Mutations at the interface between a nanobody and a DUF4258 protein

The target was a bacterial DUF4258 domain-containing protein, or possibly one domain of it, with the sequence: MIDMERVTRCVASQQYCYSRHGDRERQNDALSLDEVEQCLLNGRIIEQYPDTGRGESCLVVGFSNDGKPIHAVCGNMGEKLLIITVYIPTPPKFITPFERGNPK

The site considered here spanned helices, strands and loops. The starting binder was a 123-residue nanobody: EVQLVESGGGLVKPGGSLRLSCAASGFPFSRINMAWFRQAPGKEREFVSAILYRDRTEYADSVKGRFTISRDNAKNSLYLQMNSLRAEDTAVYYCARRQGYGPIGLEEEYAYWGQGTLVTVSS

The predicted pose of the binder on its target:
């Protein structure tokens, strides 16, 4: 499983990359690279996703200094951390930044 | 192997000053949110001060204007300058590394703690 110490080490040492989708989602939500790095360095994993054929991943939640909630889904690309997607969590999918909604 | 080691505690008279230090190792110190907490005998541990992203600082109301948090990233050290000390400041002071997204004053937002350093303010 990916833990926060791996996330923190990879981000601090620049051993990470964005997927094409993740970079687009970040830009769609107007999140700077610096804001996402702060989320990853100081955040907390709230969900773990086991490998079901596409690799393991986790959901990190954090906040920017100005209070924007940020979700980052992190996986692996070899030794590097892969940022699979990044977004600002909103209802109905997430009731709060920490709590998944139950639409169906 | 995150380690936090506090030092600089001691006995001081009311109105005096002390500077606490926290030596940090095992993590990328310069961008990690850090805080000081304290615990007086028979009381719950309480928030004192935090230094956050881009060195934004926060203080408990009881210490604001008297205490100053700072860090030296070259030395991986966190500091608390305590001035105008009062008997009510007597406590064990703890250095803590924040890893979370909740209120900065909640203990559960801090994953790593030092062993503490005792500050006694007494005549």
């Amino acid at each position: 499983m990916i833990d926060m110490e791996r996330v923190t080490r990879c981000v601090a040492s620049q051993q990470y990359c964005y997927s094409r989708h993740g970079d687009r989602e970040r830009q769609n939500d107007a999140l700077s690279l610096d804001e996402v790095e702060q989320c990853l360095l100081n955040g907390r994993i709230i969900e773990q996703y086991p490998d079901t054929g596409r690799g393991e991943s986790c959901l990190v939640v954090g906040f920017s200094n100005d209070g924007k909630p940020i979700h980052a889904v992190c996986g692996n690309m070899g030794e590097k951390l892969l940022i699979i997607t990044v977004y600002i969590p909103t209802p109905p999918k997430f009731i709060t930044p920490f709590e998944r909604g139950n639409p169906k | 192997e995150v380690q936090l080691v506090e030092s600089g505690g001691g006995l001081v008279k009311p109105g005096g000053s002390l500077r606490l230090s926290c030596a940090a190792s095992g993590f990328p110190f310069s961008r990690i949110n850090m805080a000081w907490f304290r615990q007086a005998p028979g009381k719950e541990r309480e928030f004192v001060s935090a230094i956050l992203y881009r060195d934004r600082t926060e203080y408990a109301d009881s210490v604001k204007g008297r205490f100053t948090i700072s860090r030296d990233n070259a030395k991986n050290s966190l500091y608390l300058q305590m001035n105008s000390l009062r008997a009510e400041d007597t406590a064990v002071y703890y250095c803590a590394r924040r890893q979370g997204y909740g209120p900065i004053g909640l203990e559960e937002e801090y994953a790593y703690w030092g062993q503490g350093t005792l500050v006694t303010v007494s005549s």

On the target, the site included helical residues M4, E5, A12, D34, E37, Q38, L41 and N42, strand residues R44, I46, V61 and F63, and loop residues N65 and F98. Numbering ran sequentially along each chain, without an antibody scheme. All structures and binding effects were computed predictions, not experimental measurements. Each mutant was compared with its parent, the best design up to that point.

The first mutant combined I32->Y in CDR1 with R97->S in CDR3. The starting nanobody could not be placed reliably on the target, so neither original residue had assignable contacts. Computed against this parent, the pair was negative for binding. The mutant's placement was also uncertain, leaving the result unexplained.

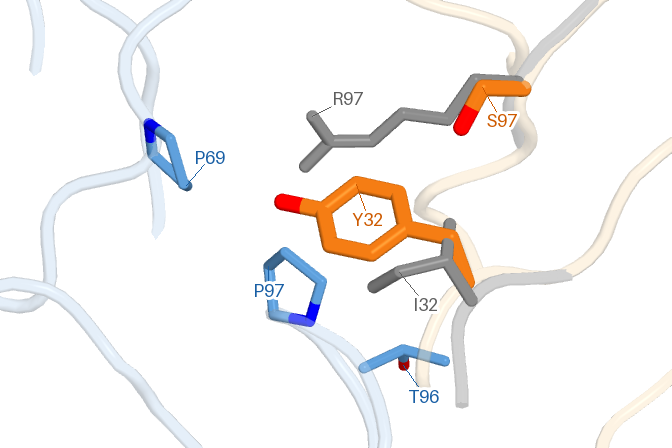
I32->Y and R97->S near target P69, T96 and P97, with the parent laid onto the mutant's pose, old side chains in gray, new ones in orange and target residues in blue. In every panel, a dashed line is a polar contact in that particular model; the text goes by what most predictions agree on, which may be fewer bonds.

Q99->G removed a CDR3 side chain whose partners were unknown. Carrying it, the binder was predicted to attach less firmly. No dependable structure emerged to show why.

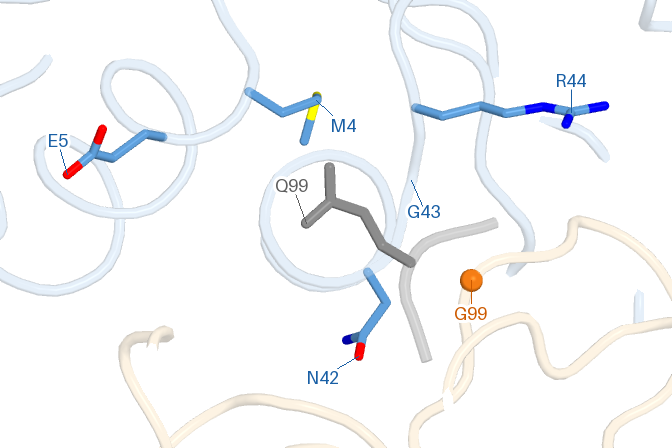
Q99->G with target M4, E5, N42, G43 and R44.

G100->D and Y112->L, at CDR3 positions also without established contacts, were evaluated together. This mutant was expected to bind more weakly than the parent. Its pose remained unresolved, and neither mutation could be singled out.

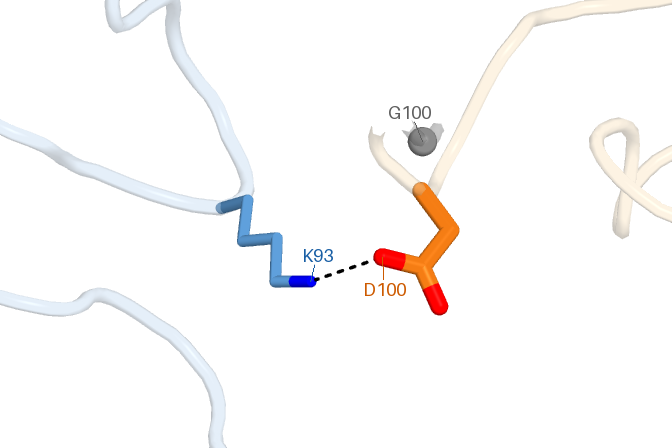
G100->D near target K93, with the parent laid onto the mutant's pose.

R98->F replaced a CDR3 arginine, again without known partners, by an aromatic ring. It was predicted to be strongly affinity-enhancing, and the mutant became the parent. The nanobody now had a credible pose, with its F98 against target N42. A flat, neutral ring may have suited the asparagine amide better than a flexible cation, or may have helped to organize the loop.

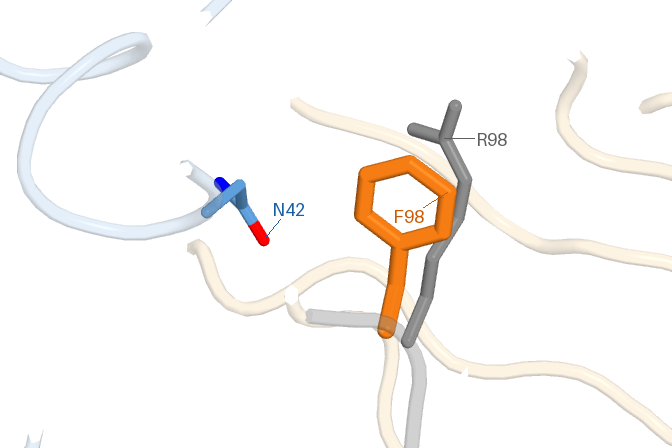
R98->F with target N42.

In this parent, binder Y112 lay against target E5 and hydrogen-bonded to it. The computed effect of Y112->L on binding was strongly negative. Leucine made no lasting contact, and the salt bridge from binder R97 to E5 also disappeared, although binder R31 gained a hydrogen bond to the backbone of target A12. The tyrosine hydroxyl probably helped to hold E5 in a polar network that leucine could not support.

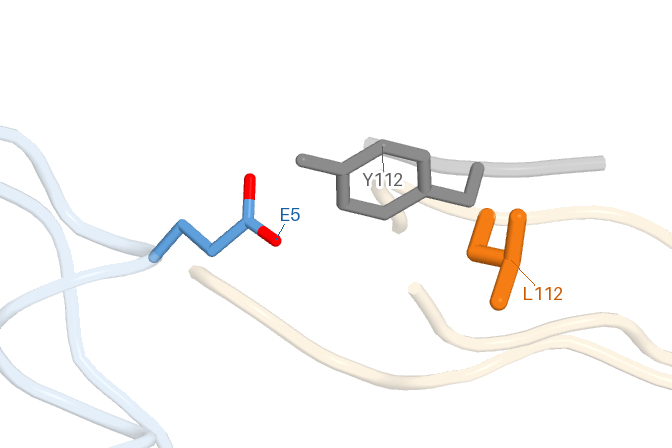
Y112->L with target E5.

P28->R and R31->S altered CDR1. P28 had rested on target A12, while R31 had formed a salt bridge with target E37, touched L41 and hydrogen-bonded through its backbone to N42. With both mutations, the binder was modelled as attaching far less firmly. It no longer had a reliable pose. Loss of the charge pair or of proline's rigidity could have been responsible.

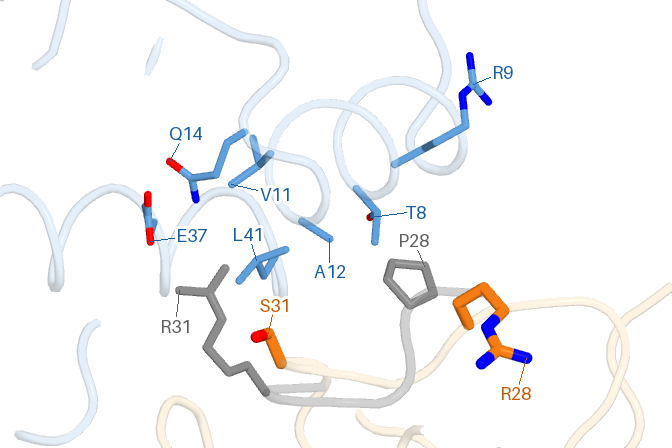
P28->R and R31->S with target residues including A12, E37 and L41.

Q99->G was evaluated with Y101->F. Binder Q99 had touched target M4 and made a backbone hydrogen bond to R44, while Y101 had covered target R44, I46, V61, F63 and F98. The mutant was predicted to bind much more weakly than the parent. Its contacts could not be assigned. Glycine may have loosened the loop, in keeping with its earlier result, but the missing tyrosine hydroxyl could also have mattered.

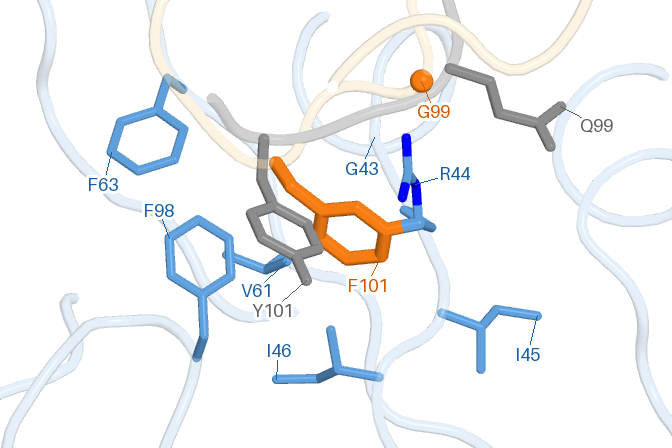
Q99->G and Y101->F with target residues including R44, I46, V61, F63 and F98.

P28->M and R97->S replaced the proline beside target A12 and the arginine paired with target E5. The combination was computed to be sharply affinity-lowering. No trustworthy pose remained. Serine could not have preserved the salt bridge, a plausible cost, though one inseparable from the change at position 28.

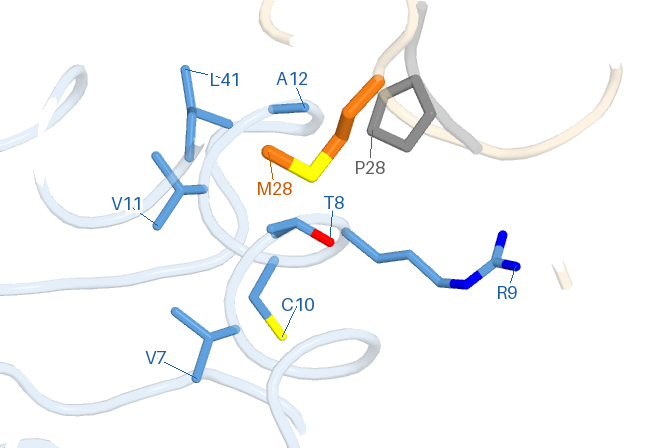
P28->M near target T8, A12 and L41, with the mutant laid onto the parent's pose.

G100->Q added a side chain where the binder's backbone had hydrogen-bonded to the backbone of target N42. Against the parent, the prediction was strongly negative for binding. The mutant's position on the target became uncertain. Such a close approach of main chains may have required glycine's small size or its unusual backbone angles.

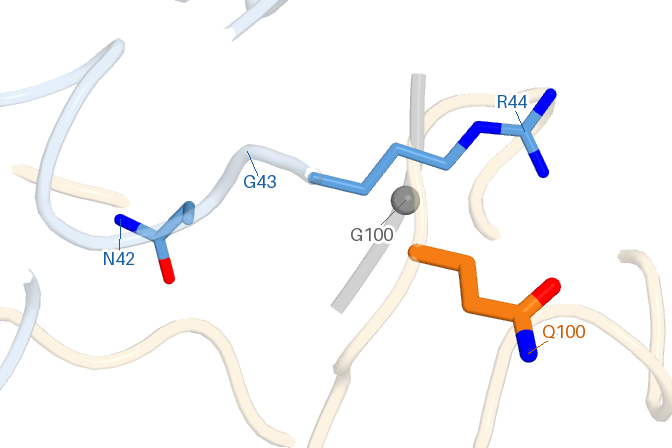
G100->Q with target N42, G43 and R44.

R31->L changed only the arginine that had engaged target E37, L41 and N42. Carrying leucine, the binder was expected to hold less firmly. L31 kept the L41 contact and the backbone hydrogen bond to N42, and also reached target A12, but the salt bridge was gone. The added nonpolar contact apparently did not repay the loss of charge pairing with E37.

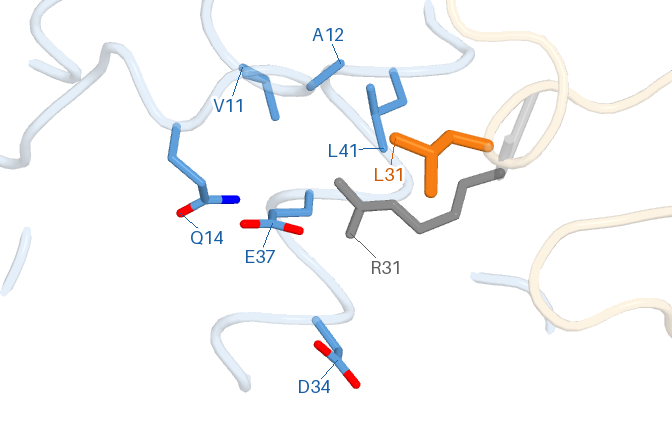
R31->L with target residues including A12, D34, E37 and L41.

Y101->K and E108->K were evaluated next. Y101 had spread over target R44 and the neighbouring hydrophobic patch, and E108 had made a backbone hydrogen bond to R44. Modelled binding was weaker than in the parent. K101 retained only target R44 and F98, and K108 had no persistent partner. Elsewhere, binder R31 gained a hydrogen bond to the target A12 backbone, and binder Y53 gained one to E37 along with a contact to L41. Poorer coverage of the patch and extra positive charge near R44 probably outweighed these gains.

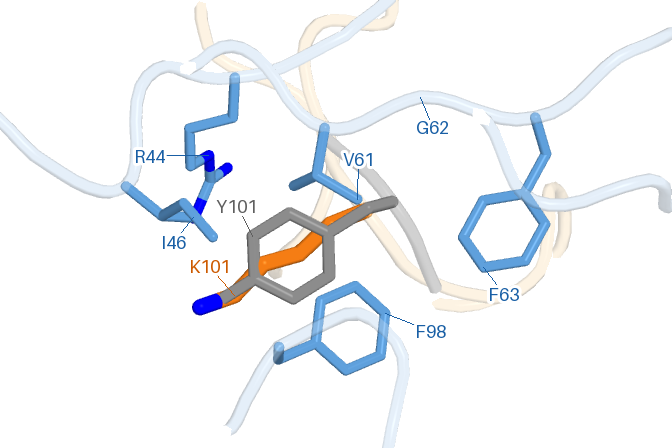
Y101->K with target R44, I46, V61, G62, F63 and F98.

P28->L and G100->Q changed the residues that had met target A12 and the N42 backbone, respectively. The pair was predicted to lower affinity greatly. The mutant could not be placed with confidence. G100->Q had done the same alone, so little could be inferred about the leucine.

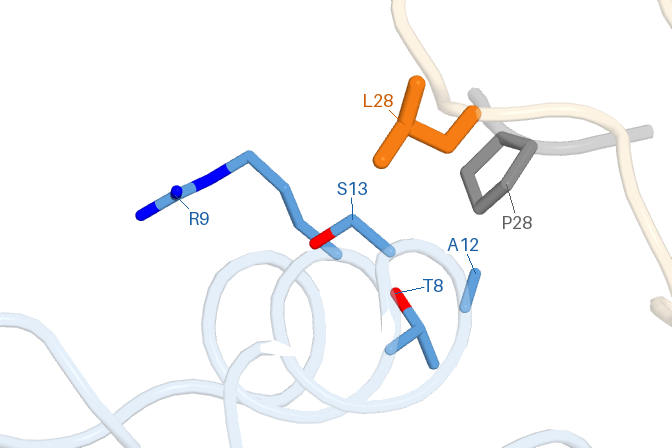
P28->L with target T8, R9, A12 and S13.

L52->I and Y53->H lay in CDR2. L52 had no stable contact with the target, whereas Y53 had hydrogen-bonded to target D34, leaned on D34 and Q38, and made a backbone hydrogen bond to N65. Computed against the parent, the pair was positive for binding, and both mutations were carried forward. I52 likewise lacked a steady partner, while H53 hydrogen-bonded to D34 and N65 and lay against Q38 and N65. Histidine may have suited these polar neighbours, or isoleucine may have adjusted the loop indirectly.

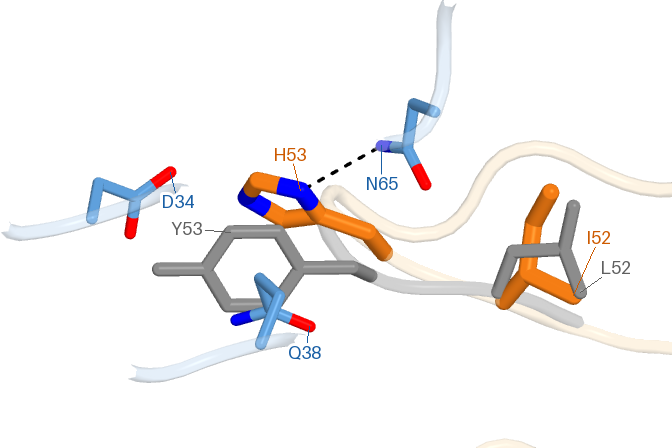
L52->I and Y53->H with target D34, Q38 and N65.

H53->Y restored the tyrosine beside target D34, Q38 and N65, while E109->W replaced a CDR3 glutamate that had only grazed target R44. Carrying both, the binder was predicted to attach more firmly, and it became the parent. Y53 hydrogen-bonded to D34 and touched D34, Q38 and N65, and W109 rested against R44. An indole ring can interact favourably with arginine's cationic group, which offered a plausible explanation, but neither mutation was tested alone.

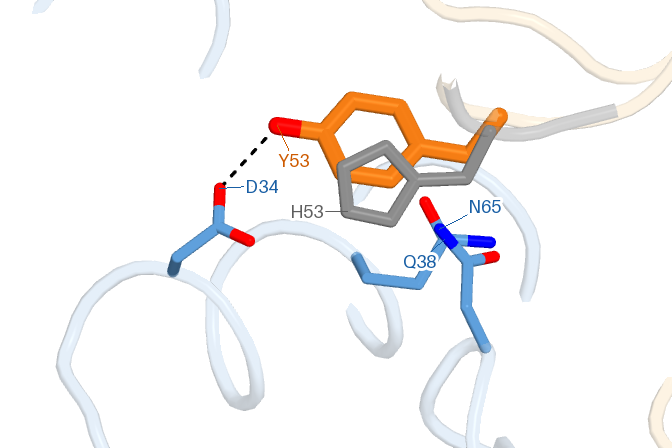
H53->Y with target D34, Q38 and N65.

G100->Y was evaluated at the glycine that still bonded to the target N42 backbone. The mutant was expected to bind far more weakly than the parent. It had no well-defined pose. As with glutamine, the side chain probably either lacked room or disfavoured the required loop shape.

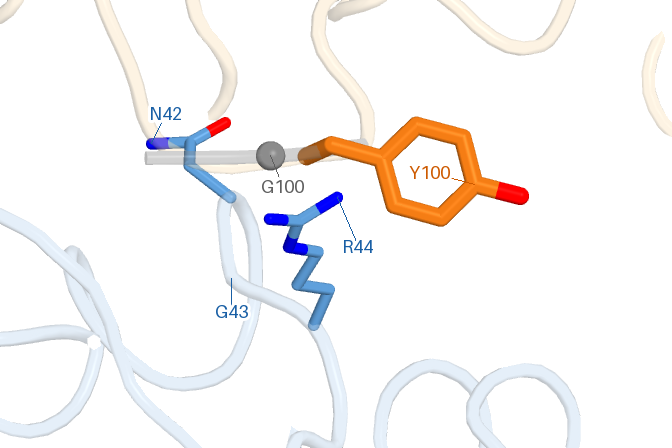
G100->Y with target N42, G43 and R44.

P28->S and Y53->Q replaced the proline on target A12 and the tyrosine engaging target D34, Q38 and N65. The combination was modelled as strongly affinity-lowering. No reliable contacts could be read from it. Exchanging rigid rings for more flexible residues may have unsettled either loop.

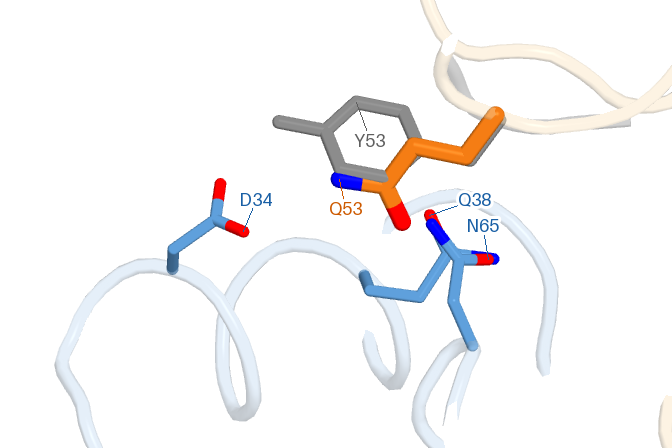
Y53->Q near target D34, Q38 and N65, with the mutant laid onto the parent's pose.

The best design overall differed from the start by L52->I, R98->F and E109->W. It was predicted to bind far better than the starting nanobody, through a confidently modelled interface. Its sequence was: EVQLVESGGGLVKPGGSLRLSCAASGFPFSRINMAWFRQAPGKEREFVSAIIYRDRTEYADSVKGRFTISRDNAKNSLYLQMNSLRAEDTAVYYCARFQGYGPIGLEEWYAYWGQGTLVTVSS

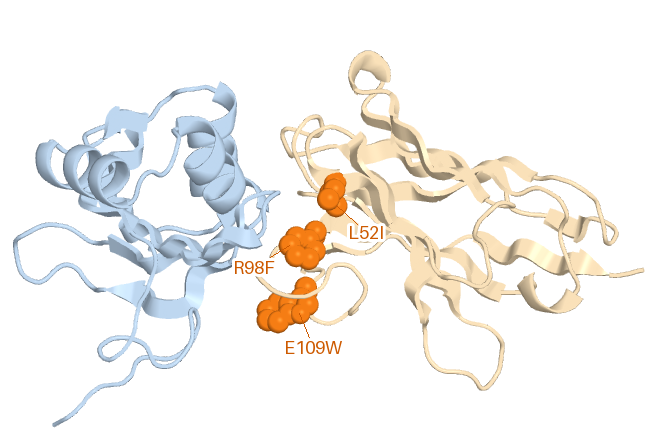
The final complex, with the target in pale blue, the binder in pale orange and the side chains that differ from the start as orange spheres.

The predictions favoured a binder centred on target N42, with phenylalanine at binder position 98 against it and glycine at 100 bonding to its backbone. They favoured aromatic residues around target R44, with binder Y101 extending over the hydrophobic patch and, less certainly, W109 alongside the arginine. The target's acidic residues were best met by arginines and hydrogen-bonding rings. In the final model, binder R97 and Y112 engaged E5, R31 paired with D34 and E37, and R54 paired with D34, which also accepted tyrosine or histidine at binder position 53. Binder P28 and Q99 appeared worth keeping, although they were changed only alongside other residues once a pose had formed. The predictions argued most directly against adding a large side chain at binder position 100 or exchanging R31 or Y112 for leucine, and more tentatively against placing lysines near target R44.